Biochemist: The target is ribosome-binding factor A from Synergistota, a bacterial ribosome assembly protein. The site combines a charged stretch of helix and loop with a more hydrophobic helical patch.

The target sequence is: MATYRIDRINKEFLRLISEMLQTRIKRAEAAEAVLTRVSVSRDLSYAKVFYTLIDQDGREKVQAVLDSAAGPLRSMLGKEMHLRTIPELHFCYDDSENKARAMDELLDRVAELDARQKAERDARQ

The starting antibody Fv, numbered sequentially along each chain, is: VH: EVQLVESGGGLVQPGGSLRLSCATSGYTFSDYIFHWVRQAPGKGLEWVASIFAYNGRANYNQRFKGRFTISLDKSKRTAYLQMNSLRAEDTAVYYCASNNQDDDAYWGQGTLVTVSS VL: DIQMTQSPSSLSASVGDRVTITCRASQSLSFAGKNELHWYQQKPGKAPKVLISYASSLQSGVPSRFSGSGSGTDFTLTISSLQPEDFATYYCQHDFLTLLTFGQGTKVEIK

Predicted starting complex, target first:
Amino acid sequence: MATYRIDRINKEFLRLISEMLQTRIKRAEAAEAVLTRVSVSRDLSYAKVFYTLIDQDGREKVQAVLDSAAGPLRSMLGKEMHLRTIPELHFCYDDSENKARAMDELLDRVAELDARQKAERDARQ
Amino acid sequence: EVQLVESGGGLVQPGGSLRLSCATSGYTFSDYIFHWVRQAPGKGLEWVASIFAYNGRANYNQRFKGRFTISLDKSKRTAYLQMNSLRAEDTAVYYCASNNQDDDAYWGQGTLVTVSS
Amino acid sequence: DIQMTQSPSSLSASVGDRVTITCRASQSLSFAGKNELHWYQQKPGKAPKVLISYASSLQSGVPSRFSGSGSGTDFTLTISSLQPEDFATYYCQHDFLTLLTFGQGTKVEIK
Repeated sequence: MATYRIDRINKEFLRLISEMLQTRIKRAEAAEAVLTRVSVSRDLSYAKVFYTLIDQDGREKVQAVLDSAAGPLRSMLGKEMHLRTIPELHFCYDDSENKARAMDELLDRVAELDARQKAERDARQ
Repeated sequence: EVQLVESGGGLVQPGGSLRLSCATSGYTFSDYIFHWVRQAPGKGLEWVASIFAYNGRANYNQRFKGRFTISLDKSKRTAYLQMNSLRAEDTAVYYCASNNQDDDAYWGQGTLVTVSS
Repeated sequence: DIQMTQSPSSLSASVGDRVTITCRASQSLSFAGKNELHWYQQKPGKAPKVLISYASSLQSGVPSRFSGSGSGTDFTLTISSLQPEDFATYYCQHDFLTLLTFGQGTKVEIK
């Protein structure tokens, strides 16, 4: 089925691109990217490759290196996977973990405010 | 001054093992990719293996069928080539080389390995 | 694997001659706007010496009579006026995607 095939391609792209970034690109910035997921279009015309960084500094440099590697990586994927159509690779920064952390910090602050207000009410009694 | 100095070459019997060393100085070790390149007598240059100093990942010339292993010791600023199951055709001068993406490239003087009965 | 074909295998020339050596790759060596093709000089009993990096960037200390050109799959090393110290073997080498291959070499000899 088409969905099953796309899921397999997504998984294989994630594995292969991650390996290639660690072993085949001379630029150290490529090894700083941690790939989180791949989303290939149904017609295989493009693939979004999502990544995050352990250290947020240098994001612009990492993005530029990944963009420059997209063509060579696409060529290698075509050879490895024997696809009739080789997707264009688009590297996208994934800020999902930052958004989740920001939410956790907000919830902690709300909990602190609630505890403070309770303590103030208790102290008046 | 940047320097690469190979050592560990010598005479070894077929089927034997040998470890080559490449001691480095004069630069930031982690910025470089290290290579072993060999040259049999009267022949051209042949790449053996490379290793990234910053992450320890290696690439190999598949011709050697896993008989050779490249490695690093960052604390000693040294790259190594472990050669196993040596054959007469492995007789060559083995060079250590290094480079970064900015065209800084350096070569050692080479160390001779002779595989002979 | 990328094959590298270097031509000629040898040549004889006189001091003052213009020498041209070519290198052809079986696929493009372009990565991130740079050609990952390099030229080396080696004299007997000595380690190779880098002359040209990234097809056209002259290494520090290399005489300006050496130049490199080309892109993609076809590359050329030129010595504009051959000097006595230039008689050596020359190699092209790629490190595309961190796999290295040397051309078979071109021996430049005195005529």

Structural biologist: All the structures and binding effects here are computed, not measured in a laboratory.

Biochemist: Heavy-chain Y54 rests on the target's A28 and A31, and heavy-chain Q101 hydrogen-bonds to its R27. Is the Y54I, Q101Y variant predicted to bind worse than the start?

Structural biologist: Yes, far worse, with no reliable pose. Losing the flat ring or the hydrogen-bonding amide could be responsible, so the start remains the working design.

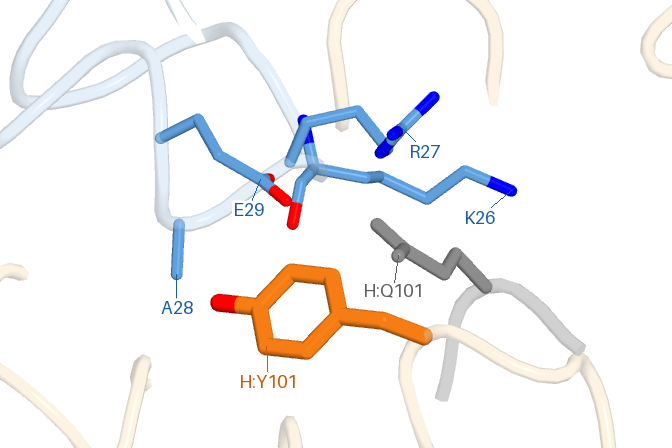
Heavy-chain Q101Y near target K26 to E29, with the old side chain gray, the new one orange and target residues blue. The close-ups each come from a single predicted structure, whose polar contacts are dashed; the text follows the consensus of the predictions, so the two can differ.

Biochemist: Heavy-chain N55 hydrogen-bonds to the target's Q22 backbone, and heavy-chain R57 lies against Q22 and T23. Could N55V with R57A weaken the interaction?

Structural biologist: Yes, it is predicted to weaken greatly, and no convincing complex forms. Valine's side chain cannot hydrogen-bond, and alanine probably falls short of the target.

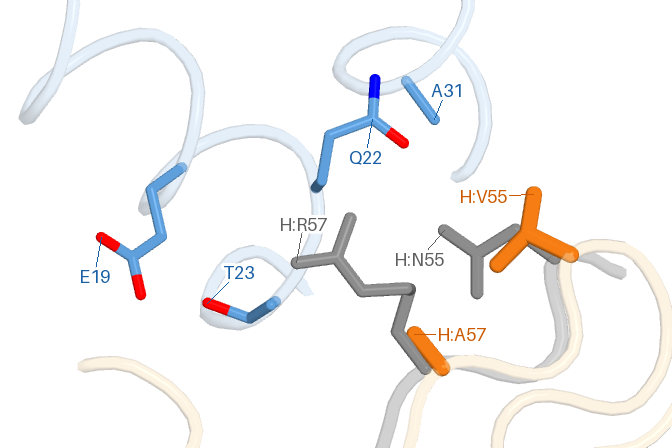
Heavy-chain N55V and R57A near target Q22 and T23.

Biochemist: Heavy-chain F52 covers the target's T23, I25 and K26. What does F52R do alongside heavy-chain R57I?

Structural biologist: Nothing notable; predicted binding holds, and the working design stays. R52 hydrogen-bonds to the T23 and I25 backbone, while I57 still touches Q22 and T23. The new bonds may offset losses elsewhere, including light-chain Y54's bond to K26.

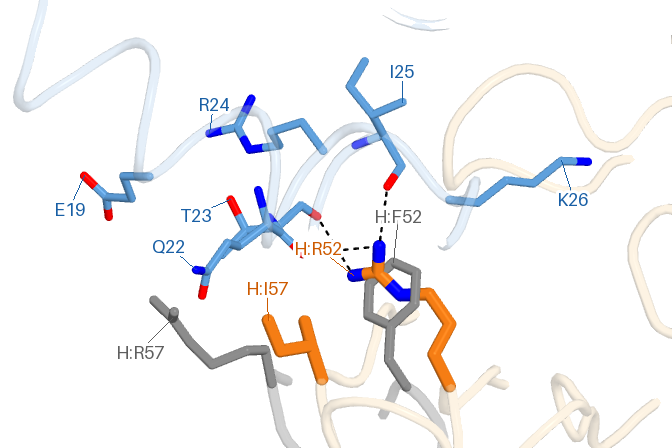
Heavy-chain F52R and R57I near target Q22 to K26.

Biochemist: How does binding shift with heavy-chain F52L plus light-chain E36L, whose glutamate only grazes the target's K26?

Structural biologist: Sharply downward in the prediction, leaving no trustworthy pose. Leucine may cover less than the ring does, and an acid near lysine may help even with little contact.

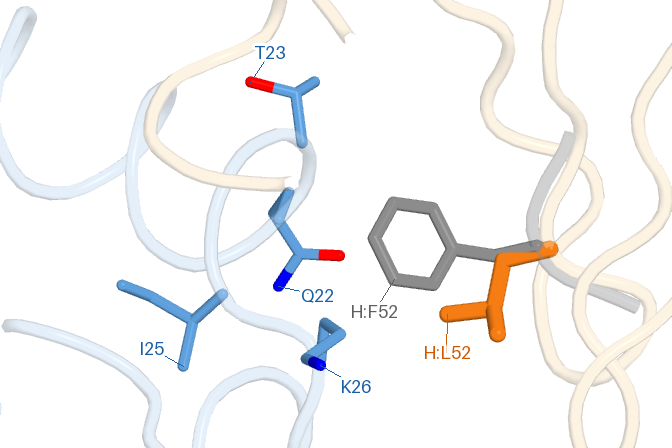
Heavy-chain F52L near target T23, I25 and K26.

Biochemist: Heavy-chain N59 hydrogen-bonds to the target's T23 backbone. Is N59E with light-chain E36Q worse?

Structural biologist: Yes, far worse in the model, which cannot settle on a placement. Glutamate cannot donate a bond to a backbone carbonyl, and glutamine removes a charge near K26; either may matter.

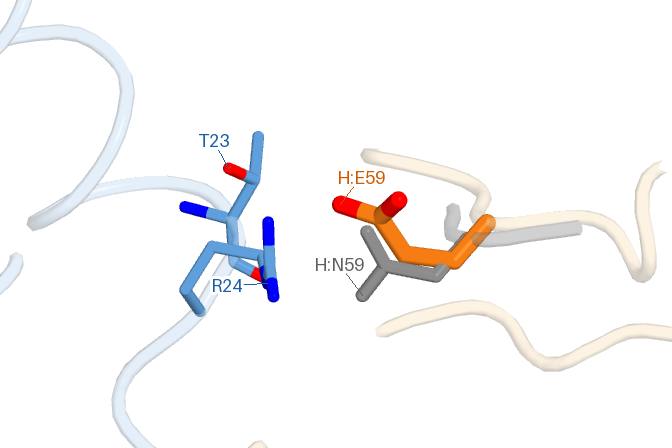
Heavy-chain N59E near target T23 and R24.

Biochemist: Could heavy-chain F52Y and Y54N, changing both rings along the target's T23 to A31 stretch, weaken binding?

Structural biologist: Yes, a large loss is expected, and the pose is uncertain. The added hydroxyl may fit poorly, or asparagine may leave the two alanines uncovered.

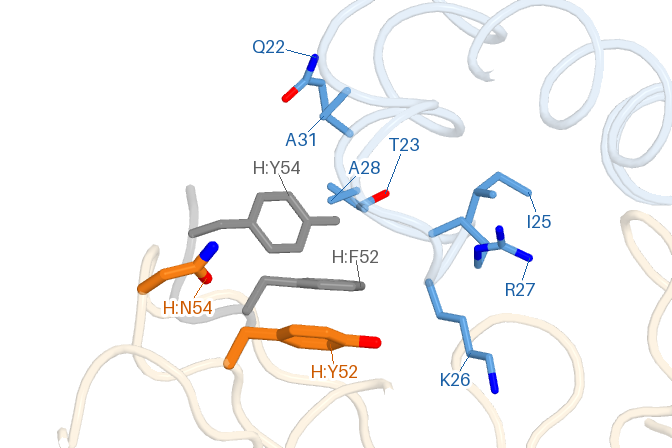
Heavy-chain F52Y and Y54N near target T23, I25, A28 and A31.

Biochemist: Light-chain T98 touches the target's R24 and hydrogen-bonds to its backbone. What does T98Y do together with heavy-chain R57S?

Structural biologist: It loosens the predicted interaction greatly, with no dependable pose. Tyrosine is probably too long to reproduce threonine's bond, and serine may be too short to cover Q22 and T23.

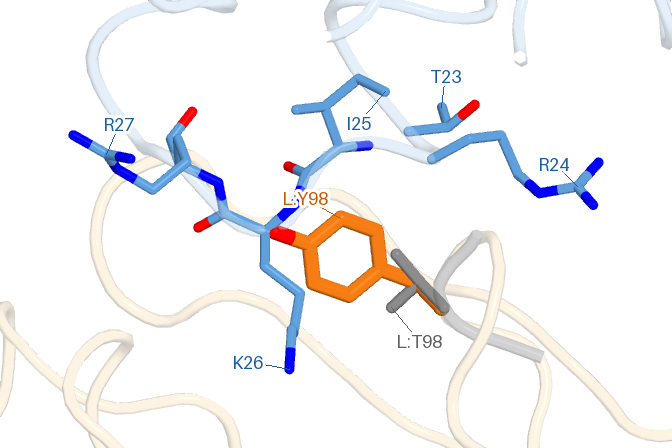
Light-chain T98Y near target R24.

Biochemist: Heavy-chain S30 has no steady contact. Light-chain L97 touches the target's R24, P72 and M76, and its backbone hydrogen-bonds to R24. How does binding shift with S30D and L97F?

Structural biologist: Predicted binding shifts upward, and this becomes the working design. F97 loses the backbone bond but adds I25, A69 and L73, apparently filling the hydrophobic patch better. D30 only brushes R27, while neighboring heavy-chain D31 gains a salt bridge to it. Either mutation could contribute.

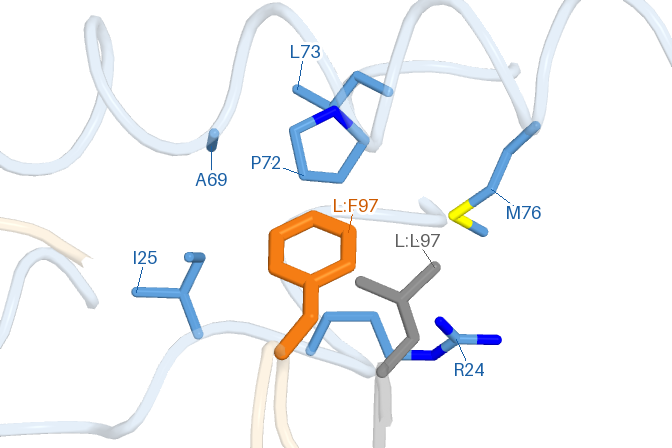
Light-chain L97F among target R24, I25, A69, P72, L73 and M76.

Biochemist: Heavy-chain F52 now spans the target's T23 to K26, and heavy-chain Y54 touches R27 and A31. Is F52R with Y54L worse than the working design?

Structural biologist: Yes, predicted binding is far worse. R52 bonds to the Q22, I25 and K26 backbone, but L54 has no lasting contact, and heavy-chain D31 and N59 lose their bonds to R27 and T23. Since R52 is tolerated earlier, I suspect Y54L, though the background differs too.

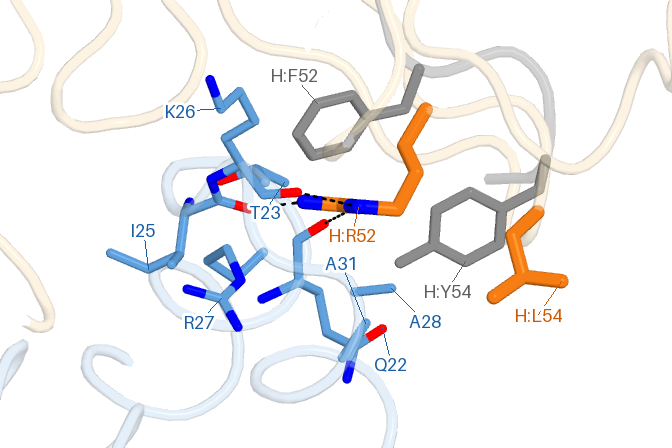
Heavy-chain F52R and Y54L near target Q22, I25, K26, R27 and A31.

Biochemist: Light-chain F31 sits against the target's I25, V65, S68 and A69. Could F31W with heavy-chain D30M, at the edge of R27, weaken the interaction?

Structural biologist: Yes, it likely weakens it severely; no credible pose emerges. Tryptophan may crowd the helix, and methionine removes an acid near R27.

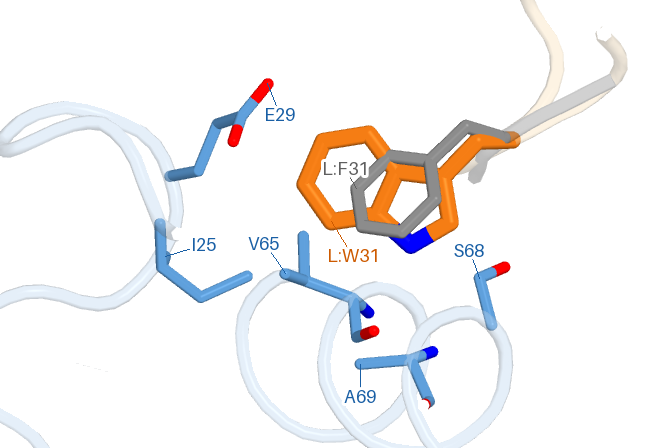
Light-chain F31W near target I25, V65, S68 and A69.

Biochemist: Heavy-chain R57 now hydrogen-bonds to the target's Q22 and touches T23, while heavy-chain N99 makes no regular contact. What do R57K and N99T do?

Structural biologist: They tighten the modelled interaction, and both enter the working design. K57 still lies along Q22 and T23 but trades the hydrogen bond for a salt bridge with E19, a plausible source of the gain. T99 stays off the target, though an indirect effect is possible.

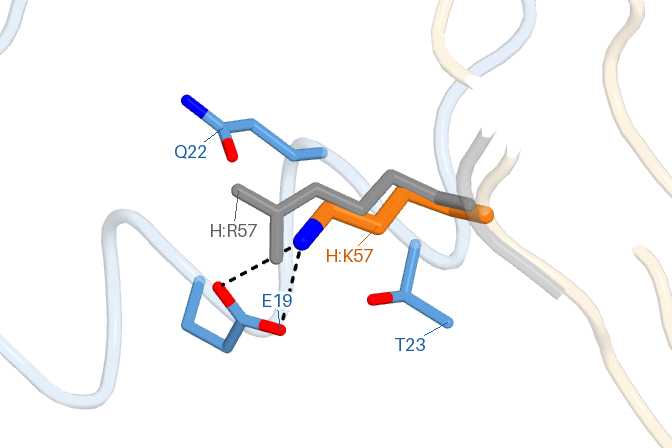
Heavy-chain R57K near target E19, Q22 and T23.

Biochemist: Heavy-chain I33 leans on the target's K26. How does binding shift with I33F plus heavy-chain K57L, at that E19 bridge?

Structural biologist: Far downward, by prediction, with no settled pose. Leucine cannot form the bridge, but isoleucine is tolerated there in another pairing, so crowding by F33 may also matter.

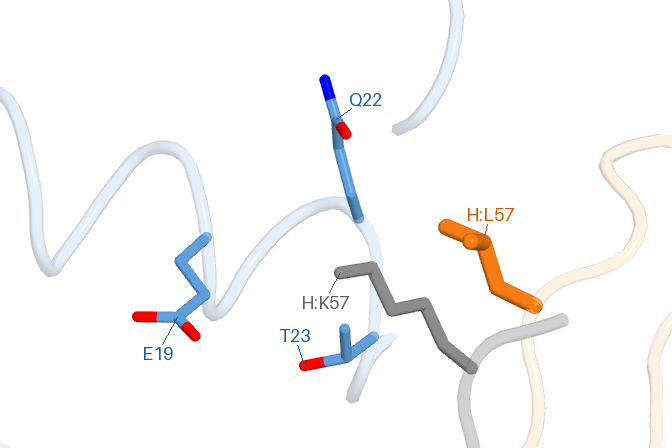
Heavy-chain K57L near target E19, Q22 and T23.

Biochemist: Heavy-chain N59 now bonds to the target's T23 and R24, and light-chain D95 forms a salt bridge with K26. Is the N59S, D95S variant worse?

Structural biologist: Yes, it is expected to be far worse, and its placement is unresolved. Serine probably lacks the reach at one position and the needed charge at the other.

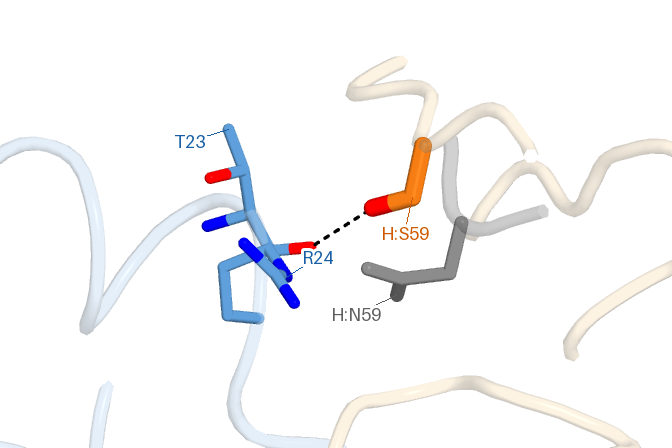
Heavy-chain N59S near target T23 and R24.

Biochemist: Could heavy-chain Y54K and N59R, replacing the ring on the target's R27 and the amide at T23 and R24, weaken binding?

Structural biologist: Yes, the predicted loss is large, without a reliable complex. Both put positive charge beside target arginines, which may repel them.

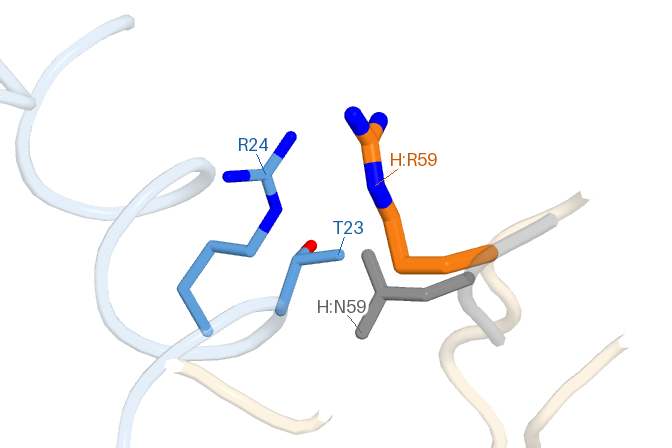
Heavy-chain N59R near target T23 and R24.

Biochemist: What about heavy-chain D30W, beside the target's R27, with heavy-chain F52Y, over T23 to I25?

Structural biologist: The computed interaction loosens greatly, and no clear pose remains. Both F52Y variants fare badly, hinting at an unwelcome hydroxyl, but swapping an acid for bulky tryptophan could also hurt.

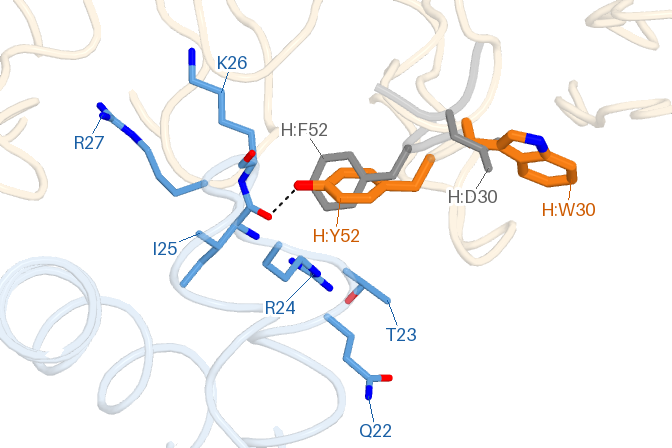
Heavy-chain D30W and F52Y near target T23, R24, I25 and R27.

Biochemist: Light-chain F97 fills the hydrophobic patch, and light-chain L99 rests on the target's R24. How does binding shift with F97M and L99F?

Structural biologist: Downward in the prediction. M97 gives up A69 and M76, and F99 only skims R24. The heavy chain also loses contacts with R24 and R27. Poorer packing is the likely cause.

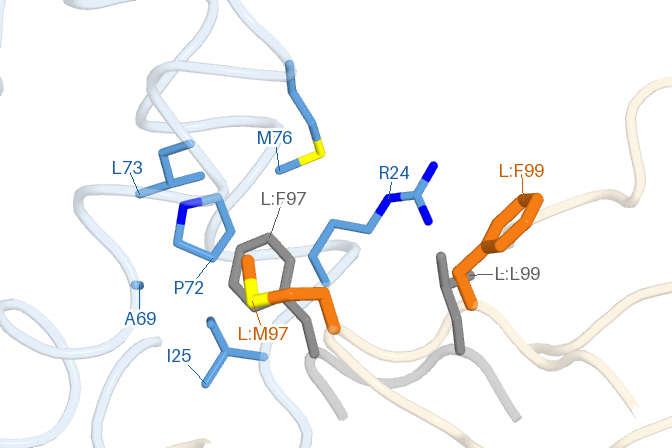
Light-chain F97M and L99F near target R24, A69, P72 and M76.

Biochemist: Which design is best overall?

Structural biologist: The one carrying heavy-chain S30D, R57K and N99T with light-chain L97F. It is predicted to bind far better than the start, with moderate confidence in the interface.

Its sequence is: VH: EVQLVESGGGLVQPGGSLRLSCATSGYTFDDYIFHWVRQAPGKGLEWVASIFAYNGKANYNQRFKGRFTISLDKSKRTAYLQMNSLRAEDTAVYYCASTNQDDDAYWGQGTLVTVSS VL: DIQMTQSPSSLSASVGDRVTITCRASQSLSFAGKNELHWYQQKPGKAPKVLISYASSLQSGVPSRFSGSGSGTDFTLTISSLQPEDFATYYCQHDFFTLLTFGQGTKVEIK

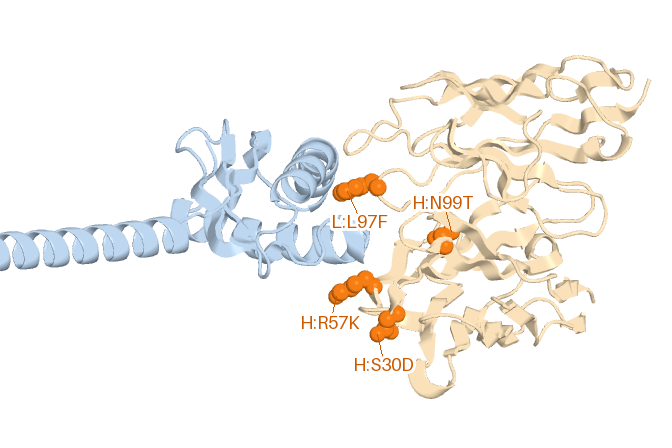
The final complex, with the target pale blue, the binder pale orange and the mutated side chains as orange spheres.

Biochemist: What does this target want from a binder?

Structural biologist: The predictions favor complementary charges: heavy-chain K57 for the target's E19, heavy-chain D31 for R27, and heavy-chain D103 with light-chain E36 and D95 for K26, although E36 also sits near the like-charged E29.

They favor phenylalanines at light-chain 31 and 97, between I25 and the helix spanning V65 to M76, and the rings of heavy-chain F52 and Y54 along T23 to A31, with arginine sometimes tolerated at 52. Compact polar side chains at heavy-chain N55 and N59 and light-chain T98 hold the Q22 to R24 backbone.

They argue against replacing heavy-chain Y54 or N59, removing acids near K26 and R27, or adding bulk at heavy-chain 33 and 52 or light-chain 31 and 98. Every variant pairs two mutations, so each single-position preference remains an inference.